The target is small, acid-soluble spore protein I, from Bacillales.

Target sequence: MNTNTIDLRQAIVMRVQDKSEQELSEIIEDSIGADEHALPGLGVLFEMIWQQSTEPEQSRMVDSLHKHLHHSEHANPSQ

Starting nanobody: QVQLVESGGGLVQAGGSLRLSCAASGSISDAILLGWYRQAPGKQRELVAAIIKDRGTEYADSVKGRFTISRDNAKNTVYLQMNSLKPGDTAVYYCNLFRIKGLAPQNYWGQGTQVTVSS

Predicted structure:
């Protein structure tokens, strides 16, 4: 009995569409590293950001992700 | 964790009325969808009525004009007023709460209440 008439994208929009930038920041921050059930919602927000972004903005996001995954920031850890 | 408990079902003559209640163990004020579904033996569960955030109420065509969904956020309760009942309304009726808490979807169902409409 897990049928529902609202898909996840619609539900996330309904959840966040009336939130200020500060409130959005707080919602995102509280979801980082939290229960994995928040990951689909973070994914929808990322998709929305991506779709609204310019090509240079998208490239910067990809560069940041790639750098993190290849541990470029860990190449010179402080002692 | 939200628990939902339906009540108000029973046996009623065709043309009669029933009011179903769904008591939630927590707040319903943040729901994306509050709904009533029904399932008759051998049939798929179907949406009967829903209150959907920012869209208002929606009803199955078979119940429009006869059924009314409502909510009382102070009592954490959702209702289904069923008028002009027909034998075809016989089913188990389930309450549903869907919400996004933080960014996590949460979907809760009650155990159901039987409605039997005799001709």
């Amino acid at each position: 009995m897990n049928t529902n008439t609202i898909d996840l994208r619609q539900a996330i929009v309904m959840r966040v569409q009336d939130k200020s930038e500060q409130e959005l920041s707080e919602i995102i921050e509280d979801s980082i590293g939290a229960d994995e059930h928040a990951l689909p919602g973070l994914g929808v927000l990322f998709e929305m950001i991506w779709q609204q972004s310019t090509e240079p903005e998208q490239s910067r996001m990809v560069d940041s992700l790639h750098k993190h995954l290849h541990h470029s920031e860990h190449a010179n850890p402080s002692q | 964790q939200v628990q939902l408990v339906e009540s108000g079902g029973g046996l009623v003559q065709a043309g009669g009325s029933l009011r179903l209640s769904c008591a939630a163990s927590g707040s319903i004020s943040d729901a994306i969808l509050l709904g009533w579904y029904r399932q008759a033996p051998g049939k798929q569960r179907e949406l009967v009525a829903a209150i959907i955030k920012d869209r208002g109420t929606e009803y199955a065509d078979s119940v429009k004009g006869r059924f009314t969904i409502s909510r009382d956020n102070a009592k954490n309760t959702v209702y289904l007023q069923m008028n002009s009942l027909k034998p075809g309304d016989t089913a188990v009726y389930y309450c549903n709460l869907f919400r996004i808490k933080g960014l996590a979807p949460q979907n809760y169902w009650g155990q159901g209440t039987q409605v039997t409409v005799s001709s």

Every structure we discuss, and the effect of every mutation, comes from computational prediction rather than measurement.

## Trial 1: L103H

We begin in the binder's CDR3, changing Leu103 to histidine. The leucine nestles among the target's helical residues Ile27, Ser31, Gly41, Leu42 and Leu45.

After L103H, the binder is predicted to show a large loss in affinity relative to the starting design, which remains our incumbent, the best design so far. The variant cannot be placed reliably on the target, so we have no new contacts to inspect. A polar ring probably suits this largely hydrophobic pocket poorly.

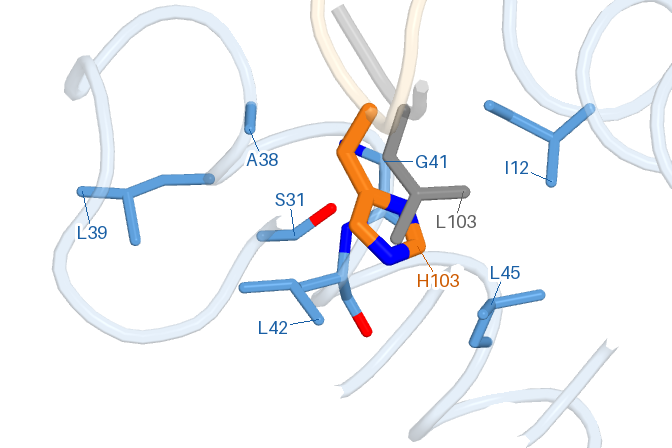
L103H laid onto the earlier design's pose, with the old side chain gray, the new one orange and target residues, including Ser31, Leu42 and Leu45, blue. These views use one predicted model apiece and draw its polar contacts as dashes; a bond that most other predictions lack is treated as absent in the text.

## Trial 2: D54V and A104V

Here two binder residues become valine. Asp54, in CDR2, hydrogen-bonds to the target's Gln17, while Ala104, in CDR3, rests against the target's His37 and Ala38.

Next to the incumbent, this variant is predicted to bind better, and we carry both mutations forward. Val54 only grazes the target's Met14 and Gln17, while Val104 keeps alanine's partners and adds the target's Asp35. The binder's Ile32, Leu33 and Leu103 also gain contacts. Fuller packing is a plausible reason, but we cannot credit either mutation alone.

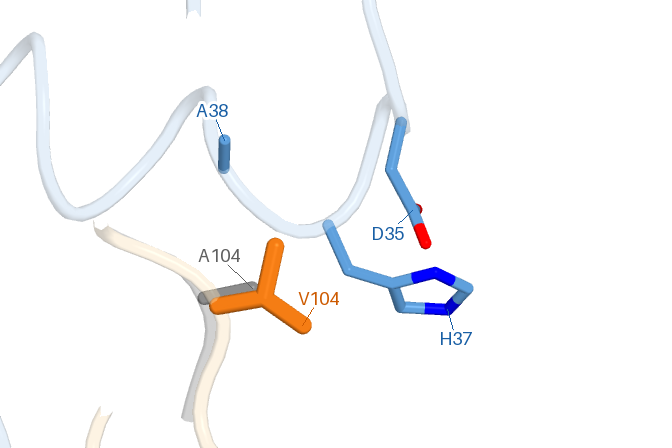
A104V beside the target's Asp35, His37 and Ala38.

## Trial 3: R55L and I100F

The binder's Arg55, in CDR2, lies against the target's Met14. Ile100, in CDR3, touches the target's Ala11, Ile12 and Arg15, with a backbone hydrogen bond to that arginine. They become leucine and phenylalanine.

The predicted effect on affinity is detrimental, so we keep neither. Both new side chains retain their packing partners, but position 100 loses its hydrogen bond, and new contacts from the binder's Lys53 and Pro105 apparently fail to compensate. The bulkier ring may displace the backbone, though losing Arg55 could also matter.

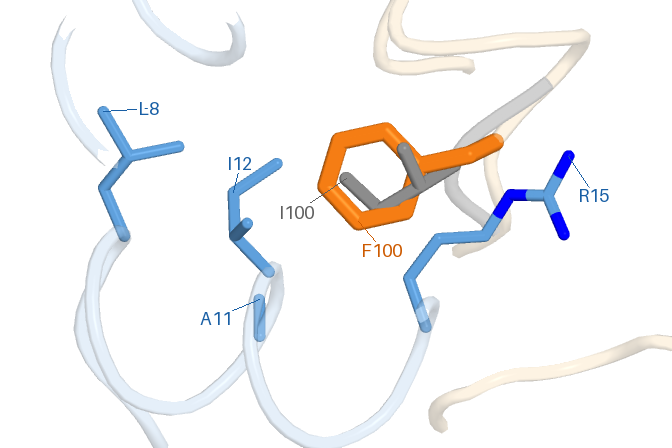
I100F with the target's Leu8, Ala11, Ile12 and Arg15.

## Trial 4: V54F

Now phenylalanine replaces the binder's Val54, which just brushes the target's Met14 and Gln17.

After V54F, we expect a gain in affinity over the incumbent, and this variant takes its place. Phe54 settles against both target residues, probably because its broad ring spans a gap that valine leaves open, and methionine makes a good partner for aromatic rings. The gain comes despite contacts lost by the binder's Ile32, Tyr37 and Lys53, and here a single mutation earns the credit.

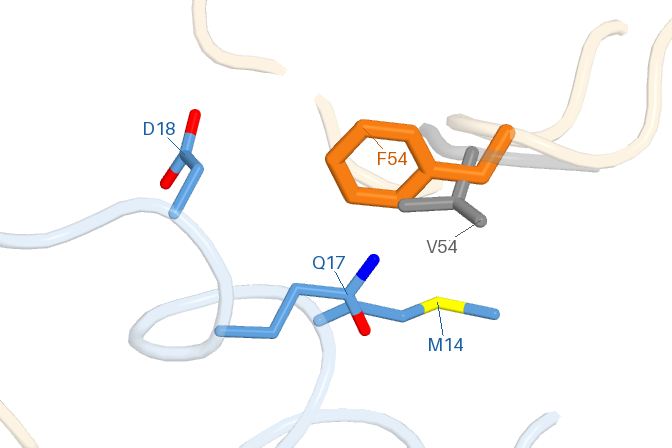
V54F near the target's Met14, Gln17 and Asp18.

## Trial 5: E58T

Glu58, in the binder's CDR2, has no lasting contact with the target. Threonine shortens the side chain and removes its charge.

Next to the incumbent, the E58T variant is predicted to bind about equally well, and Glu58 stays. Thr58 finds no steady partner either, although the binder's Arg55 now leans on the target's Met14. Position 58 seems too peripheral for its charge to matter much.

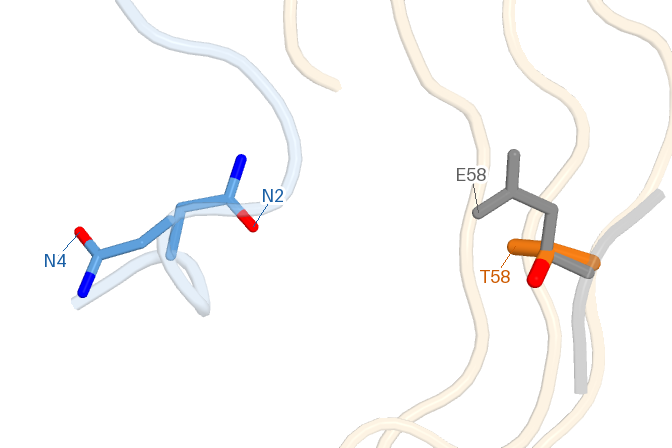
E58T with the target's Asn2 and Asn4.

## Trial 6: I32D and F54Y

The binder's Ile32, in CDR1, and Phe54 both touch the target's Met14, and Phe54 also meets its Gln17. We put aspartate at the first position and add a ring hydroxyl at the second.

The computed effect on affinity is strongly detrimental, and the incumbent stands. No trustworthy bound arrangement emerges. Placing a charge against methionine is a likely cost, but we cannot separate it from the effect of tyrosine.

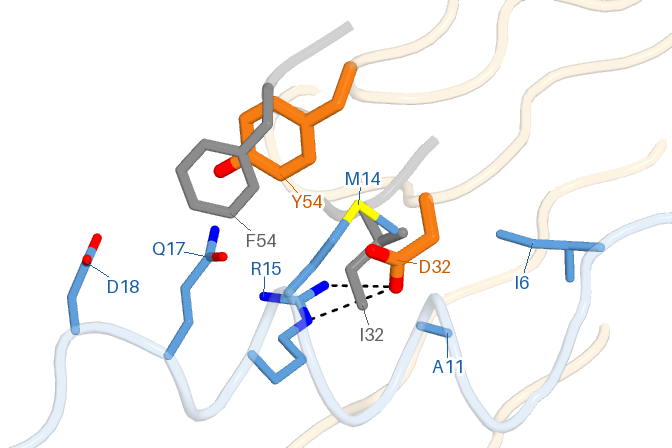
I32D and F54Y with target residues including Met14, Arg15 and Gln17.

## Trial 7: L34I

Leu34, in the binder's CDR1, makes no consistent target contact. Isoleucine keeps its size and moves the branch closer to the backbone.

After L34I, the prediction is rough parity in affinity with the incumbent, so we retain leucine. Ile34 also stays clear of the target, while the binder's Ile32 picks up the target's Ile6. A conservative swap away from the contact surface presumably disturbs little.

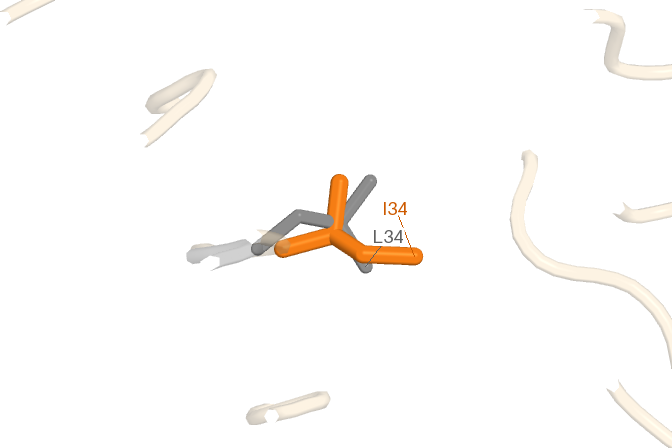
L34I, with no target residue close enough to be drawn.

## Trial 8: L33I and I52Y

Leu33 in CDR1 and Ile52 in CDR2 both press against Ile6, in a loop of the target. They become isoleucine and tyrosine.

Next to the incumbent, this variant is modelled as binding worse, and we set it aside. Yet both positions still touch Ile6, Ile33 adds the target's Asn4, and Tyr52 hydrogen-bonds to the target's Thr5. These contacts do not explain the loss, and either mutation could be responsible.

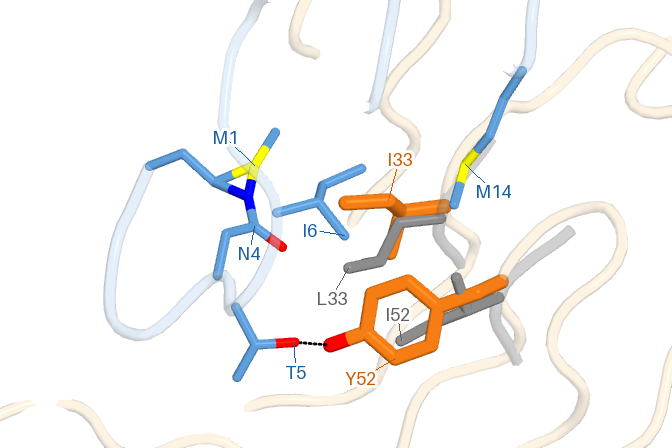
L33I and I52Y with target residues including Asn4, Thr5 and Ile6.

## Trial 9: F54N and P105N

Asparagine now replaces two binder residues: Phe54, which covers the target's Met14 and Gln17, and Pro105 in CDR3, which skims the target's Leu8 and His37.

The expected effect on affinity is severely detrimental, so neither mutation is kept. Asn54 has only a faint contact with Gln17, and Asn105 with Leu8. We may be paying both for lost aromatic packing and for a looser CDR3 without proline, in unknown proportions.

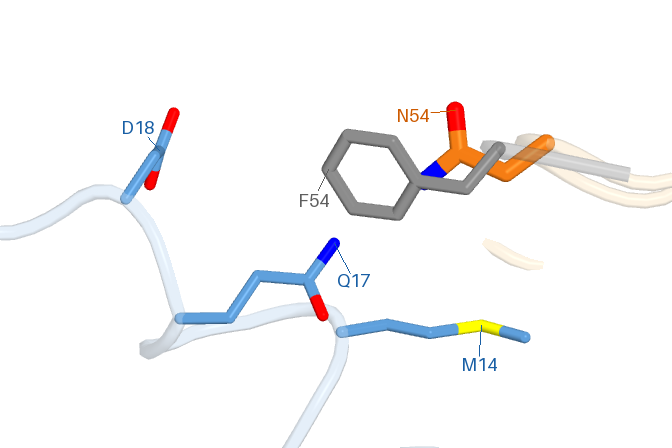
F54N beside the target's Met14, Gln17 and Asp18.

## Trial 10: E58Q

We return to the binder's Glu58, still without a stable target partner, and substitute its neutral counterpart, glutamine.

After E58Q, predicted affinity is about level with that of the incumbent, which we keep. Gln58 lightly brushes the target's Thr5, and the binder's Arg55 again settles on the target's Met14. Together with E58T, this suggests that the position contributes little.

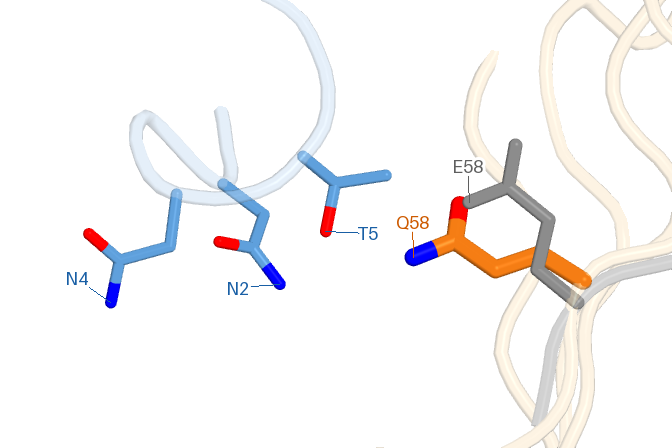
E58Q with the target's Asn2, Asn4 and Thr5.

## Trial 11: F54L and L103M

The binder's Phe54, against the target's Met14 and Gln17, becomes leucine. Its Leu103, among the target's Ile27, Ala38, Gly41, Leu42 and Leu45, becomes methionine.

Next to the incumbent, this variant is predicted to bind far worse, and we drop it. Both positions keep their partners, and Met103 even reaches the target's Ile12 and Ser31, so the contacts offer no clear explanation. Perhaps flexible methionine fits less snugly than branched leucine, while Leu54 supplies less surface than a ring.

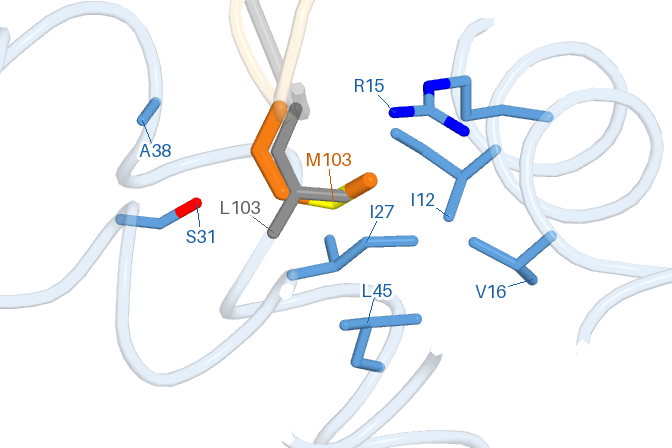
L103M among target residues including Ile12, Ile27, Ser31 and Leu45.

## Trial 12: G102M

Gly102, in the binder's CDR3, makes a backbone hydrogen bond to the target's Arg15. Methionine gives it a long side chain.

The predicted effect on affinity is detrimental, and glycine stays. Met102 lies against the target's Asp30, and its backbone bonds to the target's Ser31 instead of Arg15. That switch suggests a shifted loop, with glycine's conformational freedom allowing the more favorable arrangement.

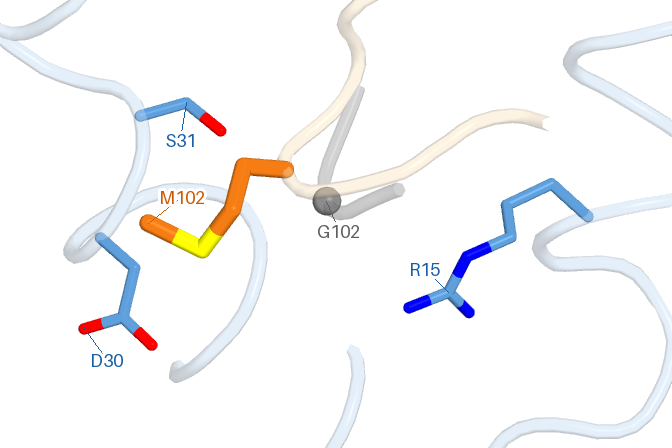
G102M with the target's Arg15, Asp30 and Ser31.

## Trial 13: R55Y

In the incumbent, the binder's Arg55 makes only glancing contact with the target's Ile6, Gln10 and Met14. We try tyrosine.

After R55Y, we expect a loss in affinity relative to the incumbent, so arginine remains. Tyr55 engages the target's Met1 and Met14, while the binder's Ile52 leaves the target's Ile6 for Thr3. The ring may rearrange the target's N-terminal segment at the expense of a useful hydrophobic contact.

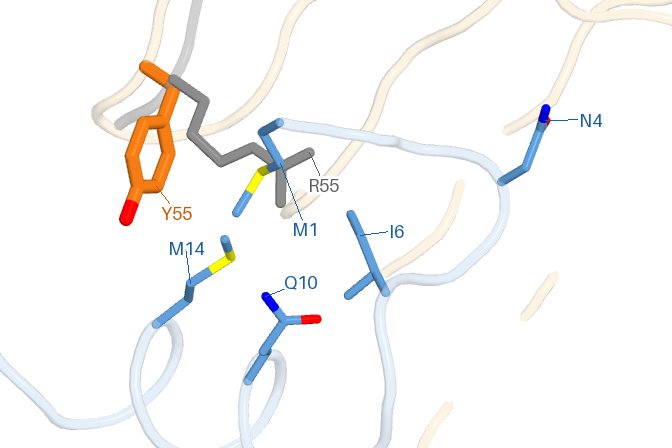
R55Y near target residues including Met1, Ile6 and Met14.

## Trial 14: I100D

Aspartate replaces the binder's Ile100, which sits on the target helix at Ala11, Ile12 and Arg15 and has a backbone hydrogen bond to the arginine.

Next to the incumbent, the I100D variant is predicted to bind much worse, and we discard it. Its placement on the target is too uncertain to read contacts from. Although Arg15 offers an opposite charge, burying a carboxylate against alanine and isoleucine probably costs more than any pairing could repay.

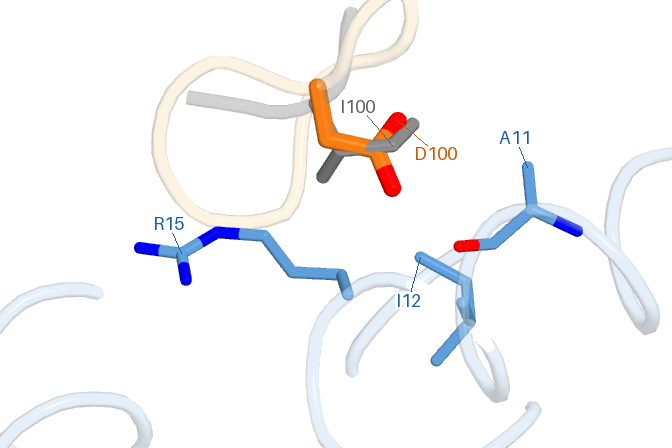
I100D with the target's Ala11, Ile12 and Arg15.

## Trial 15: V104Y

The binder's Val104 touches the target's Asp35, His37 and Ala38. Here it becomes the much larger tyrosine.

The modelled effect on affinity is detrimental, so we keep valine. Tyr104 still meets Asp35 and His37 but loses Ala38. A compact side chain seems able to tuck against this helix in a way that a long aromatic one cannot.

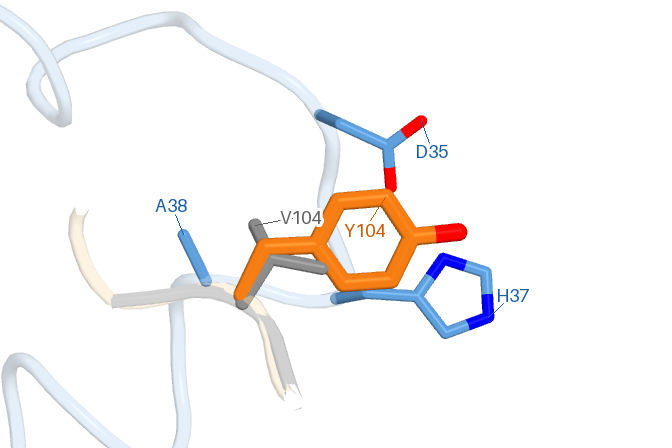
V104Y beside the target's Asp35, His37 and Ala38.

## Trial 16: F54L and R55K

We change neighbors in CDR2 to leucine and lysine. Phe54 rests on the target's Met14 and Gln17, and Arg55 grazes the target's Ile6, Gln10 and Met14.

After these mutations, the binder is predicted to lose affinity relative to the incumbent, and neither goes forward. Both new residues contact Met14, but position 54 no longer reaches Gln17. This fits a preference for the broader phenylalanine, although lysine may share the blame.

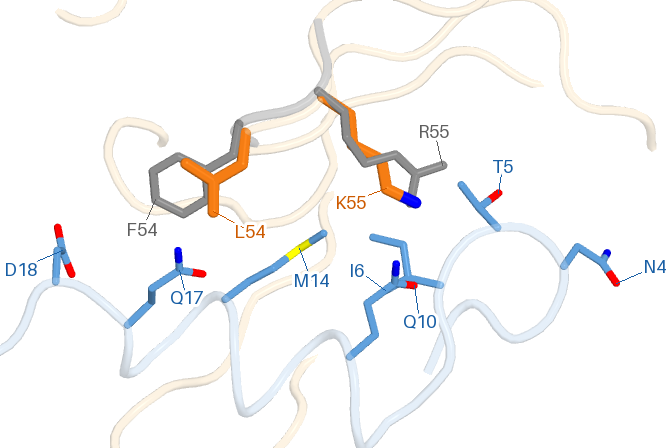
F54L and R55K with target residues including Ile6, Met14 and Gln17.

## Trial 17: I52V and P105V

The binder's Ile52 leans on the target's Ile6, and its Pro105 lightly touches the target's Leu8 and His37. Both become valine.

Next to the incumbent, this variant is expected to bind worse, so it is not adopted. Val52 trades Ile6 for the target's Met14, and Val105 keeps only a slight touch on Leu8. Losing either the Ile6 contact or proline's rigidity could account for the result.

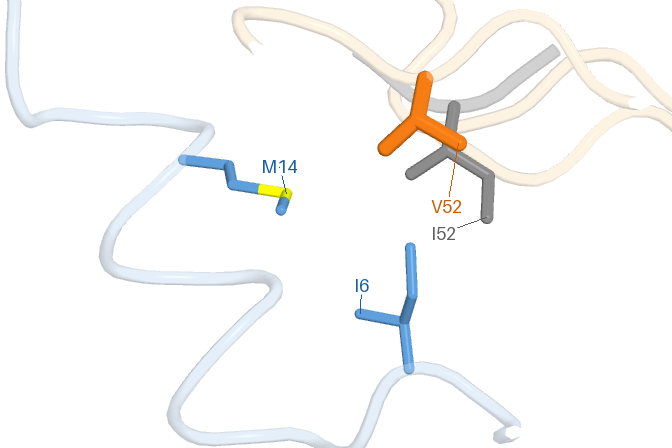
I52V with the target's Ile6 and Met14.

## Trial 18: I32E

Ile32, in the binder's CDR1, lies against the target's Met14. We replace it with negatively charged glutamate.

The predicted effect on affinity is detrimental, and isoleucine stays. Glu32 still touches Met14, and both it and the binder's Asp30 form salt bridges with the target's Arg15. Meanwhile, the binder's Gly102 loses its backbone hydrogen bond to that arginine. The acids may draw Arg15 away from CDR3, and a charge beside methionine may carry its own cost.

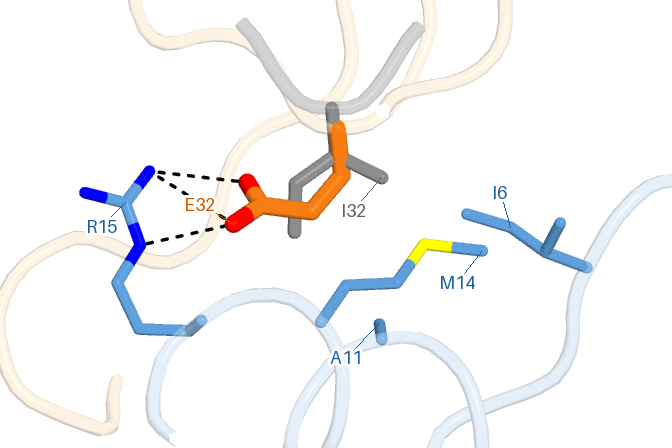
I32E near the target's Ile6, Ala11, Met14 and Arg15.

## What this target wants

The best design overall comes from trial 4. It carries D54F and A104V relative to the start, and is predicted to bind better, with a confidently modelled interface.

Final sequence: QVQLVESGGGLVQAGGSLRLSCAASGSISDAILLGWYRQAPGKQRELVAAIIKFRGTEYADSVKGRFTISRDNAKNTVYLQMNSLKPGDTAVYYCNLFRIKGLVPQNYWGQGTQVTVSS

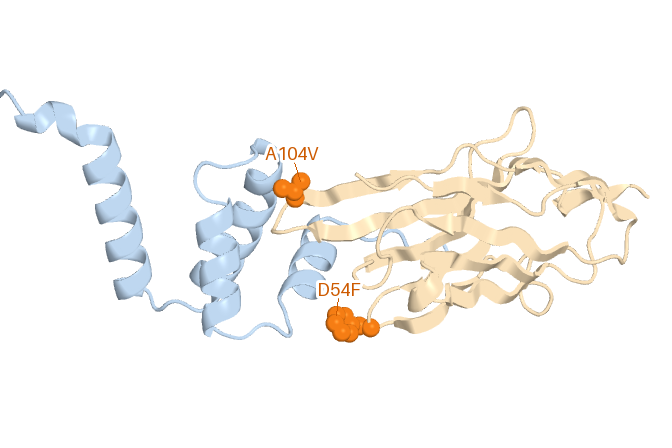
The whole final complex, with the target pale blue, the binder pale orange and the changed side chains, Phe54 and Val104, as orange spheres.

The predictions favor a mostly hydrophobic grip on the target's helices. In CDR3, that means branched aliphatic side chains: Ile100 against the target's Ala11, Ile12 and Arg15, Leu103 in the pocket around its Ile27, Leu42 and Leu45, and compact Val104 beside its His37 and Ala38. The binder's Phe98, never varied, also touches Ala11. Keeping Ile100 and Gly102 allows the backbone hydrogen bonds to Arg15.

In the other binder loops, the predictions favor phenylalanine at 54, across the target's Met14 and Gln17, and aliphatic residues at 32, 33 and 52, covering its Met14 and Ile6. Binder positions 34 and 58 tolerate the mutations tried, without benefit.

They disfavor acids at binder positions 32 and 100, histidine at 103, methionine at 102, and tyrosine at 55 or 104. Keeping the binder's Pro105 looks prudent, though it changes only in paired mutations. Several losing variants add contacts, even salt bridges, so the predictions favor additions that leave the CDR3 packing and its backbone hydrogen bonds intact.